The target is a DUF7674 family protein from Micromonosporaceae.

Target sequence: MTTETEFVQAFVDRFPVLRPDYDDHVEDMGELLPHVIFGVGEGFTDRIVDAYLGDDDPLDWRSVLMFFEEHFDRGDRGIDEVLVTSFLDRLPWSNQPGYDLVDQLPEQLRTRFDLLRPTAGATRDS

Starting nanobody, numbered sequentially along the chain: QVQLQESGGGLVQAGGSLRLSCAASGSISGADLLGWYRQAPGKQRELVAVILSGKPYYADSVKGRFTISRDNAKNTVYLQMDSLRPEDTAVYYCNAVYWGVNGLDYWGQGTQVTVSS

Here is the predicted structure of the unmutated complex.
Amino acid sequence: MTTETEFVQAFVDRFPVLRPDYDDHVEDMGELLPHVIFGVGEGFTDRIVDAYLGDDDPLDWRSVLMFFEEHFDRGDRGIDEVLVTSFLDRLPWSNQPGYDLVDQLPEQLRTRFDLLRPTAGATRDS
Amino acid sequence: QVQLQESGGGLVQAGGSLRLSCAASGSISGADLLGWYRQAPGKQRELVAVILSGKPYYADSVKGRFTISRDNAKNTVYLQMDSLRPEDTAVYYCNAVYWGVNGLDYWGQGTQVTVSS
């Protein structure tokens, strides 16, 4: 079991509201694929953005961001790659709903996000 | 820098077949994840199929009907869609992801697939 696999399992254990999504992913794919479970649409990244946009969502997005910050930049390349490629780089662009979540990123995650999108106000075409 | 362009979409009757192509402007042999996603009107974009470490994975809704493949010599990813259903109607997007500290995520502009009953 890889450390990024263990990270995803720890994340779902900490936020058990995600367990049904985790179970559906494993049923669909036949195994846990850390980068895919965070994917666009019905993945964890969009689920977190939806929680930020919702008022009564049982997923505590603030605690999620702190959980990611606690694990980020701790010398584990696998975990860092999931958080950079499949979470930070898949957050909304400035012309899309939920972009304001970027202003809520803890320090290390925000610093890395700014390296991915160095131009303030950058948008994604279509 | 990789640019992706989908083609092969169109109108087809239920039970029919289509083959989507995704041509890349650069090598895809180094991509960590190659995939197809789709988005129906009013819905979020959803996974259809991915190739990860040379192995194909499929959403349950398309297993047994769709086949993802790649041709590295042509820098092209394919999605063969058989036994099409009206619920497969969507814009289909090609995606290539290169893992790393900088994260590189490329998307095509999409191709419309419409399945009539």
């Amino acid at each position: 079991m890889t450390t990024e696999t263990e990270f995803v399992q720890a994340f779902v254990d900490r936020f058990p509201v995600l367990r049904p999504d985790y179970d559906d992913h494993v049923e669909d794919m036949g195994e846990l694929l850390p980068h895919v479970i965070f994917g666009v649409g019905e993945g964890f990244t969009d689920r977190i953005v939806d929680a930020y946009l919702g008022d009564d969502d049982p997923l505590d997005w603030r605690s999620v961001l702190m959980f990611f910050e606690e694990h980020f930049d701790r010398g584990d390349r696998g975990i860092d790659e999931v958080l950079v490629t499949s979470f930070l780089d898949r957050l909304p662009w400035s012309n899309q709903p939920g972009y304001d979540l970027v202003d809520q990123l803890p320090e290390q995650l925000r610093t890395r996000f700014d390296l991915l999108r160095p131009t303030a106000g950058a948008t994604r075409d279509s | 820098q990789v640019q992706l362009q989908e083609s092969g979409g169109g109108l087809v009757q239920a039970g029919g077949s289509l083959r989507l192509s995704c041509a890349a402007s650069g090598s895809i042999s180094g991509a960590d994840l190659l995939g197809w996603y789709r988005q129906a009107p009013g819905k979020q974009r959803e996974l259809v199929a991915v190739i990860l470490s040379g192995k194909p994975y499929y959403a349950d809704s398309v297993k047994g009907r769709f086949t993802i493949s790649r041709d590295n010599a042509k820098n092209t990813v394919y999605l063969q869609m058989d036994s099409l259903r009206p619920e497969d109607t969507a814009v289909y997007y090609c995606n290539a992801v290169y893992w790393g500290v900088n994260g590189l995520d490329y998307w095509g502009q999409g191709t419309q697939v419409t399945v009539s009953s």

All structures and outcomes described here are model predictions, not experimental measurements.

## Design 1: V97L and G100F

With V97L and G100F in CDR3, the binder is predicted to bind less readily than its parent, the starting nanobody. In the parent, V97 only grazes target T85 and R90, and G100 lies at the edge of target E81, V84 and T85. The variant has no reliable pose, so crowding by the larger side chains is only a possible cause. Neither replacement is kept.

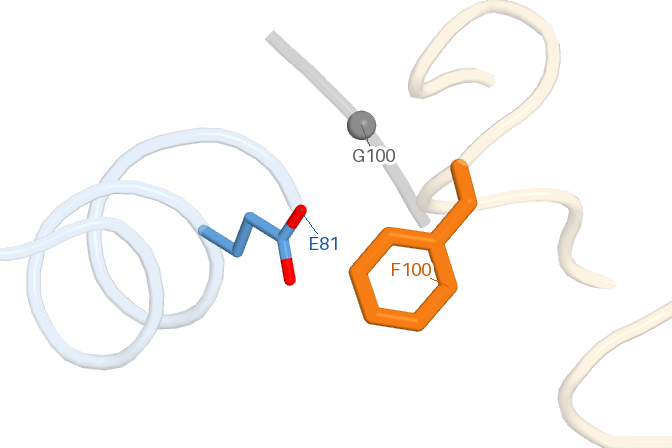
G100F near target E81, with the variant laid onto the parent's pose (old side chain gray, new orange, target residues blue). Dashes in these pictures mark polar contacts in a single prediction; the text follows the consensus of the predictions, so the two can differ.

## Design 2: Y57L and A59L

After Y57L and A59L in CDR2, the binder is expected to hold the target about as tightly as the parent does. Y57 hydrogen-bonds to target E31 and packs against E31 and L33, whereas L57 rests on target M29 and L59 finds no steady contact. The pose shifts: binder R45 and L47 leave target V40 and M29, while binder L33, L47 and Q39 meet target V40, G41 and Q96, respectively. Gains may offset losses, and the parent stays.

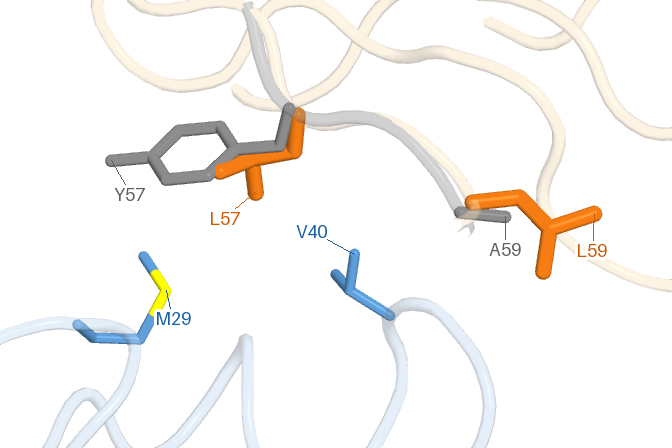
Y57L and A59L with target M29 and V40, the parent laid onto the new pose.

## Design 3: W99F and V101F

Predicted engagement of the target intensifies greatly with W99F and V101F in CDR3. F99 keeps tryptophan's packing against target H35 and T85, although it cannot form the hydrogen bond to H35. Where V101 only skims target V84 and R112, F101 lies against R112 and makes a backbone hydrogen bond to it. Either replacement could contribute, and both enter the new parent.

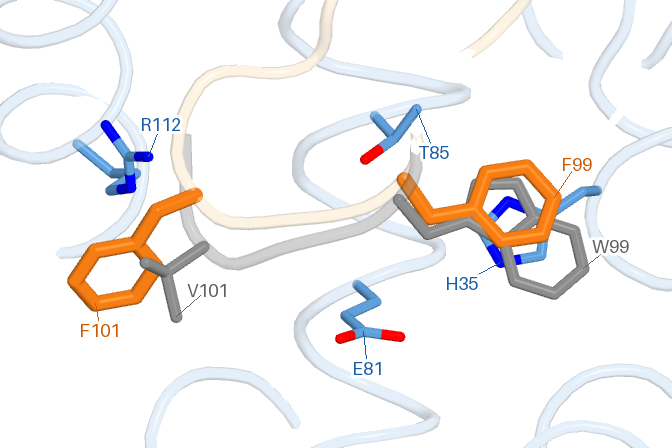
W99F and V101F with target H35, E81, T85 and R112.

## Design 4: F99W

Assessed alone, the reversion F99W is predicted to underperform the parent. Tryptophan regains the hydrogen bond to target H35 and adds packing against E81, but binder G100 loses its backbone hydrogen bond to target T85. The larger ring plausibly displaces the neighboring backbone, at a cost that its own contacts do not repay. F99 is retained.

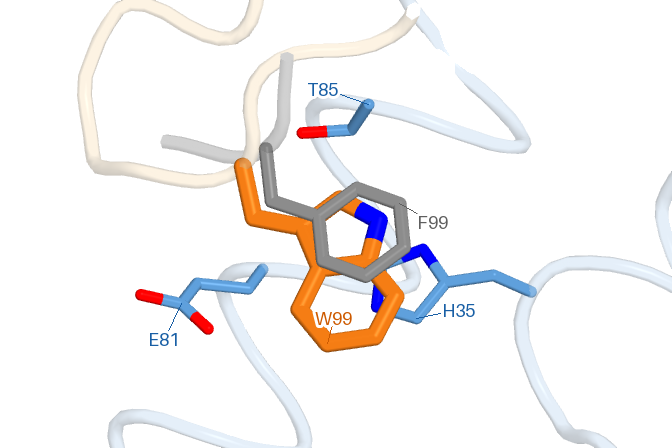
F99W with target H35, E81 and T85.

## Design 5: F99W and G100N

If F99W and G100N are made together, the parent is predicted to be by far the better binder. The parent sets F99 against target H35 and T85, with a backbone hydrogen bond from G100 to T85, but the variant cannot be placed confidently. The loss exceeds that of F99W alone, which suggests that glycine's small size or flexibility matters. Both replacements are dropped.

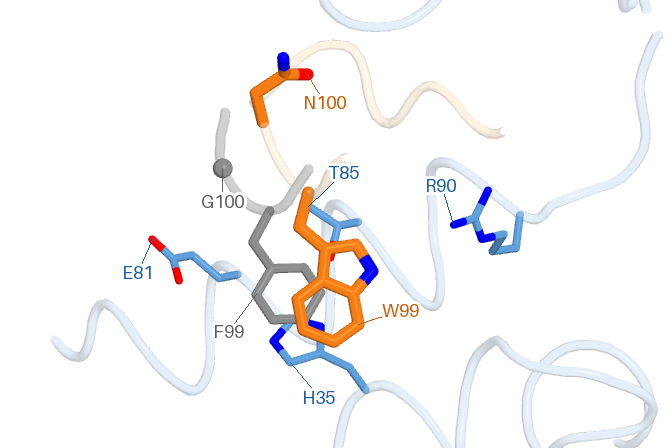
F99W and G100N with target H35, E81, T85 and R90.

## Design 6: G30N and N102G

Carrying G30N in CDR1 and N102G in CDR3, the binder is modelled as binding less readily than the parent. Position 30 has no steady target contact with either residue. N102 lightly touches target R112 and L116, and G102 retains only the touch on L116. These small differences do not explain the decline, and the parent is unchanged.

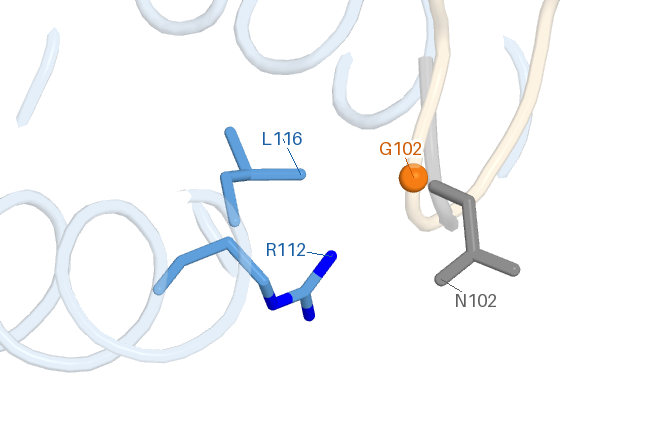
N102G with target R112 and L116.

## Design 7: G103V and L104I

After G103V and L104I in CDR3, the binder's predicted hold is far looser than the parent's. G103 sits at the margin of target T85, D89 and L116, and L104 just reaches D89. No dependable pose emerges for the variant. Both new side chains branch close to the backbone and may restrict the loop, but their effects cannot be separated. Neither is kept.

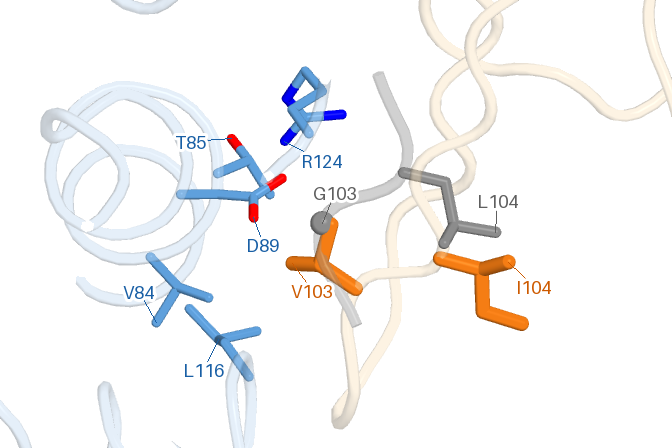
G103V and L104I with target V84, T85, D89, L116 and R124.

## Design 8: F99W and N102S

Computed engagement wanes sharply when F99W is paired with N102S. The variant's pose is uncertain, so the fate of the parent's contacts, F99 with target H35 and T85 and N102 faintly with R112 and L116, is unknown. The drop is larger than for F99W alone, hinting that N102 helps in some way, perhaps by shaping the loop. The parent stands.

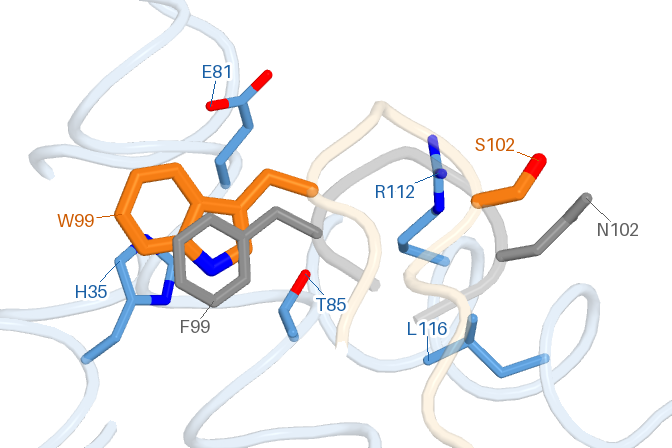
F99W and N102S with target H35, E81, T85, R112 and L116.

## Design 9: G103T

Assessed with G103T, the binder is predicted to underperform the parent. Unlike glycine, threonine packs against target T85 and D89 and hydrogen-bonds to T85. However, the backbone hydrogen bond between binder G100 and target T85 disappears, as it does with F99W. That bond, or the loop shape that allows it, appears to matter more than the added contacts. The replacement is discarded.

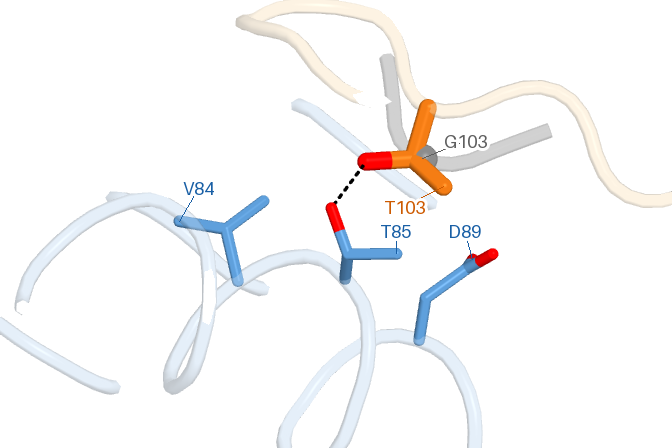
G103T with target V84, T85 and D89.

## Design 10: F99L and G100N

If F99L and G100N go ahead, the parent is expected to remain much the better binder. The variant has no trustworthy pose. Leucine removes the aromatic face that meets target H35 and T85, and asparagine may disturb the backbone's approach to T85. Both designs containing G100N fare very poorly, although neither tests it alone. F99 and G100 stay.

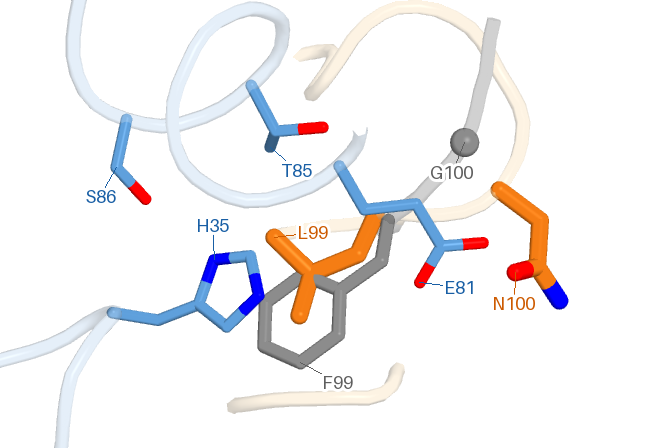
F99L and G100N laid onto the parent's pose, with target H35, E81, T85 and S86.

## Design 11: Y57H

With Y57H in CDR2, the binder is predicted to bind less readily than the parent. Histidine preserves the packing against target E31 and L33 but loses the hydrogen bond to E31. The shorter ring probably cannot place a donor where the tyrosine hydroxyl reaches this acidic residue. Y57 is retained.

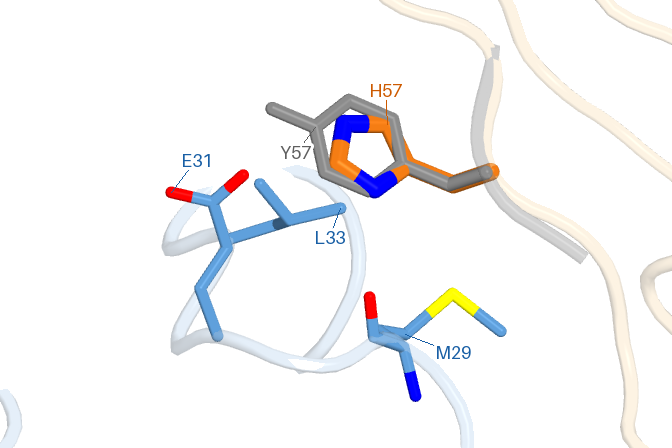
Y57H with target M29, E31 and L33.

## Design 12: F101L

After F101L in CDR3, the binder is predicted to hold the target more tightly than the parent does. The backbone hydrogen bond to target R112 persists, while side-chain packing moves from R112 to target D80 and E81. The smaller, more flexible leucine may fit this helical surface better than a flat ring. This design becomes the parent.

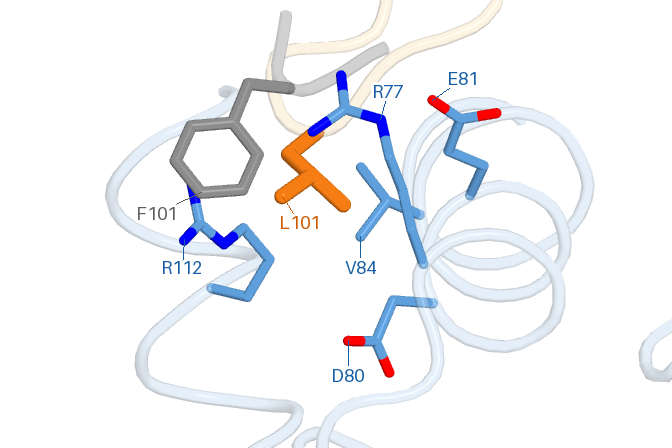
F101L with target R77, D80, E81, V84 and R112.

## Design 13: A59V and G103S

Modelled engagement intensifies with A59V in CDR2 and G103S in CDR3. A59 only brushes target M29, whereas V59 packs against target D28. S103 turns glycine's marginal contacts into packing against target T85 and a hydrogen bond to D89, an acidic partner suited to a small hydroxyl. The gain cannot be assigned to either replacement alone, and both pass into the new parent.

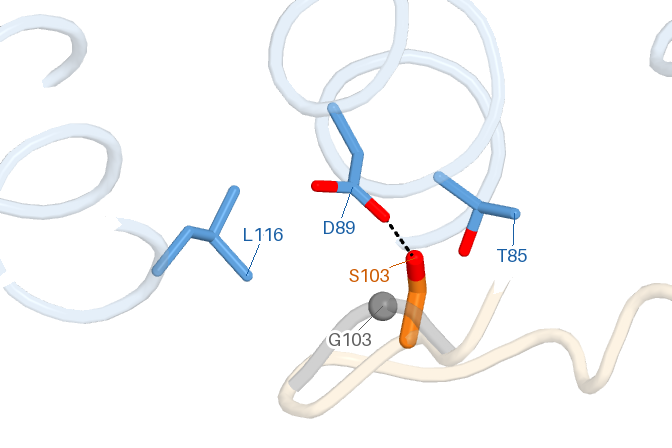
G103S with target T85, D89 and L116.

## Design 14: S103A and L104T

Assessed with S103A and L104T, the binder is predicted to perform like the parent. A103 still rests against target T85 but lacks the hydrogen bond to D89, and T104, like leucine, hardly reaches D89. Binder L101 gains packing against target E81. The serine hydrogen bond therefore seems dispensable, or its loss is compensated. The parent is kept.

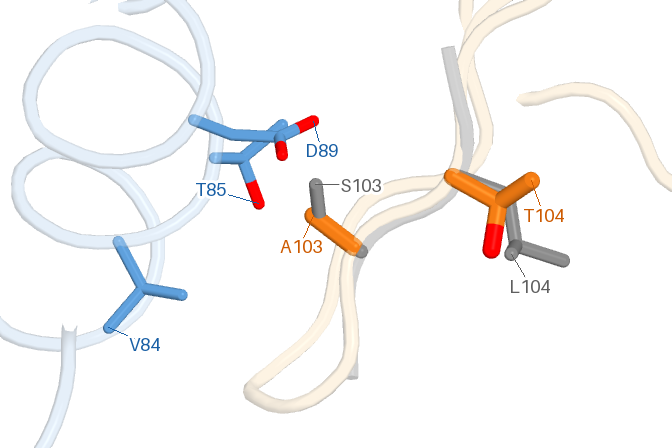
S103A and L104T with target V84, T85 and D89.

## Design 15: S103Q

If S103Q is made, the parent is predicted to be the far better binder. Glutamine gives up serine's packing against target T85 and its hydrogen bond to D89, and only skims both residues. Binder L101 again picks up target E81, without rescuing the design. Glutamine can donate hydrogen bonds but is probably too long for this site. S103 stays.

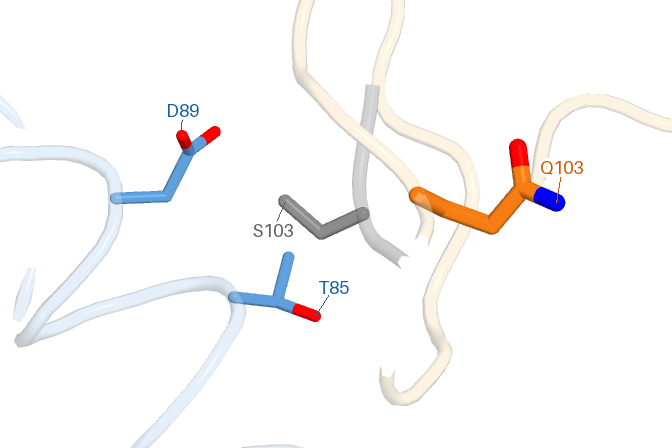
S103Q with target T85 and D89.

## Design 16: Y57W and V97A

Bearing Y57W in CDR2 and V97A in CDR3, the binder is expected to bind far less readily than the parent. There, Y57 lies against target M29, E31 and L33 and hydrogen-bonds to E31, while V97 grazes target T85 and R90. The variant cannot be positioned reliably. Tryptophan may fit the tyrosine site poorly, or alanine may weaken support for CDR3. Neither is carried forward.

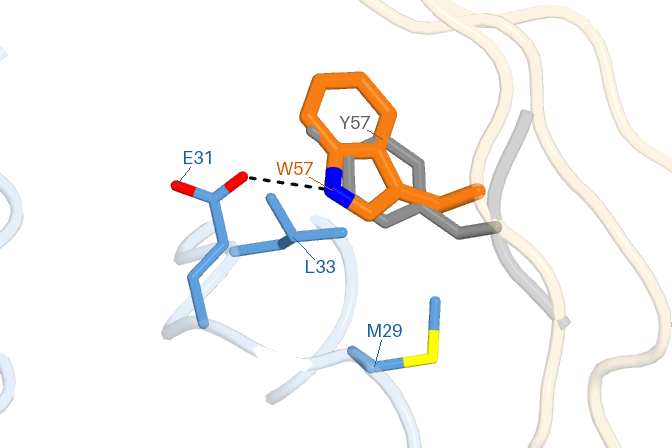
Y57W with target M29, E31 and L33.

## Design 17: S103F and L104H

After S103F and L104H, the binder's computed hold is looser than the parent's. F103 loses serine's packing and hydrogen bond, keeping only a faint contact with target D89. H104 now packs against D89 and hydrogen-bonds to it, and binder L101 gains target E81. These contacts may partly offset a bulky residue at 103, but the parent is retained.

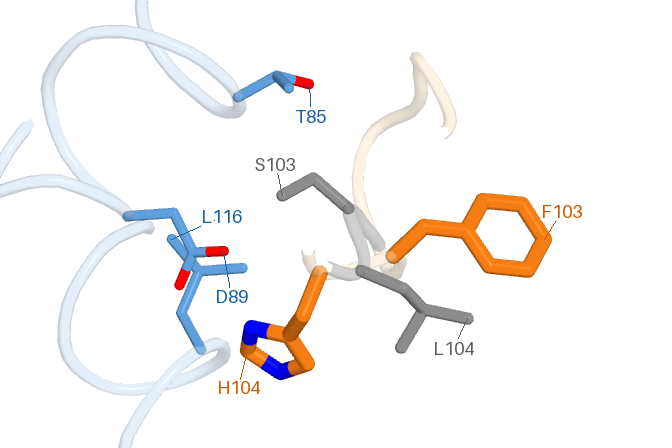
S103F and L104H with target T85, D89 and L116.

## Resulting binder

Design 13 is the best overall. It differs from the starting nanobody by A59V, W99F, V101L and G103S, has a confidently modelled interface, and is predicted to bind far better.

Final sequence: QVQLQESGGGLVQAGGSLRLSCAASGSISGADLLGWYRQAPGKQRELVAVILSGKPYYVDSVKGRFTISRDNAKNTVYLQMDSLRPEDTAVYYCNAVYFGLNSLDYWGQGTQVTVSS

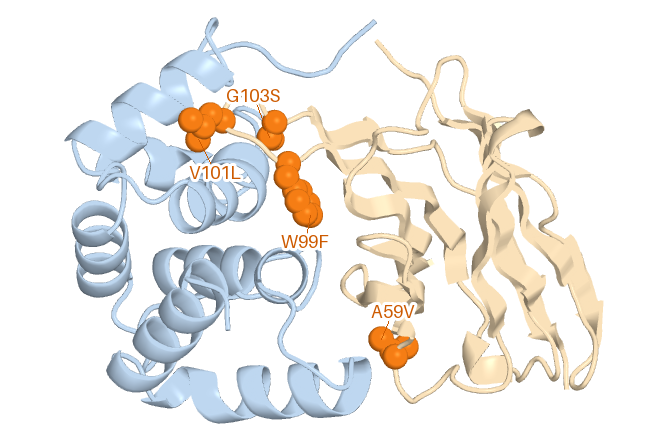
The whole final complex, with the target pale blue, the binder pale orange and the side chains that differ from the start as orange spheres.

## What the target favors

The predictions favor a CDR3 that fits closely against the target's helical surface around T85. Phenylalanine is preferred to tryptophan at binder position 99, against target H35 and T85, with G100 making a backbone hydrogen bond to T85. Leucine is preferred to phenylalanine at 101, where it ends up against target D80 and V84 and keeps a backbone hydrogen bond to R112. Position 103 suits a small residue such as serine or alanine. Binder D105 adds a salt bridge to target R90, although no replacement tests it.

At the target's D28 to L33 stretch, the predictions favor tyrosine at binder position 57, which combines packing with a hydrogen bond to E31. Binder V59 meets target D28, though its separate benefit is unknown. Untested contacts include binder L52 with target L33, a salt bridge from binder K55 to target E31, and framework packing of L47 against target M29 and of R45 and W107 against target V40.

The predictions disfavor branched, long or bulky residues at binder position 103, histidine at 57, and every tested pair that replaces V97, G100 or N102. Added side-chain contacts are not enough when they come at the expense of the backbone hydrogen bond between binder G100 and target T85.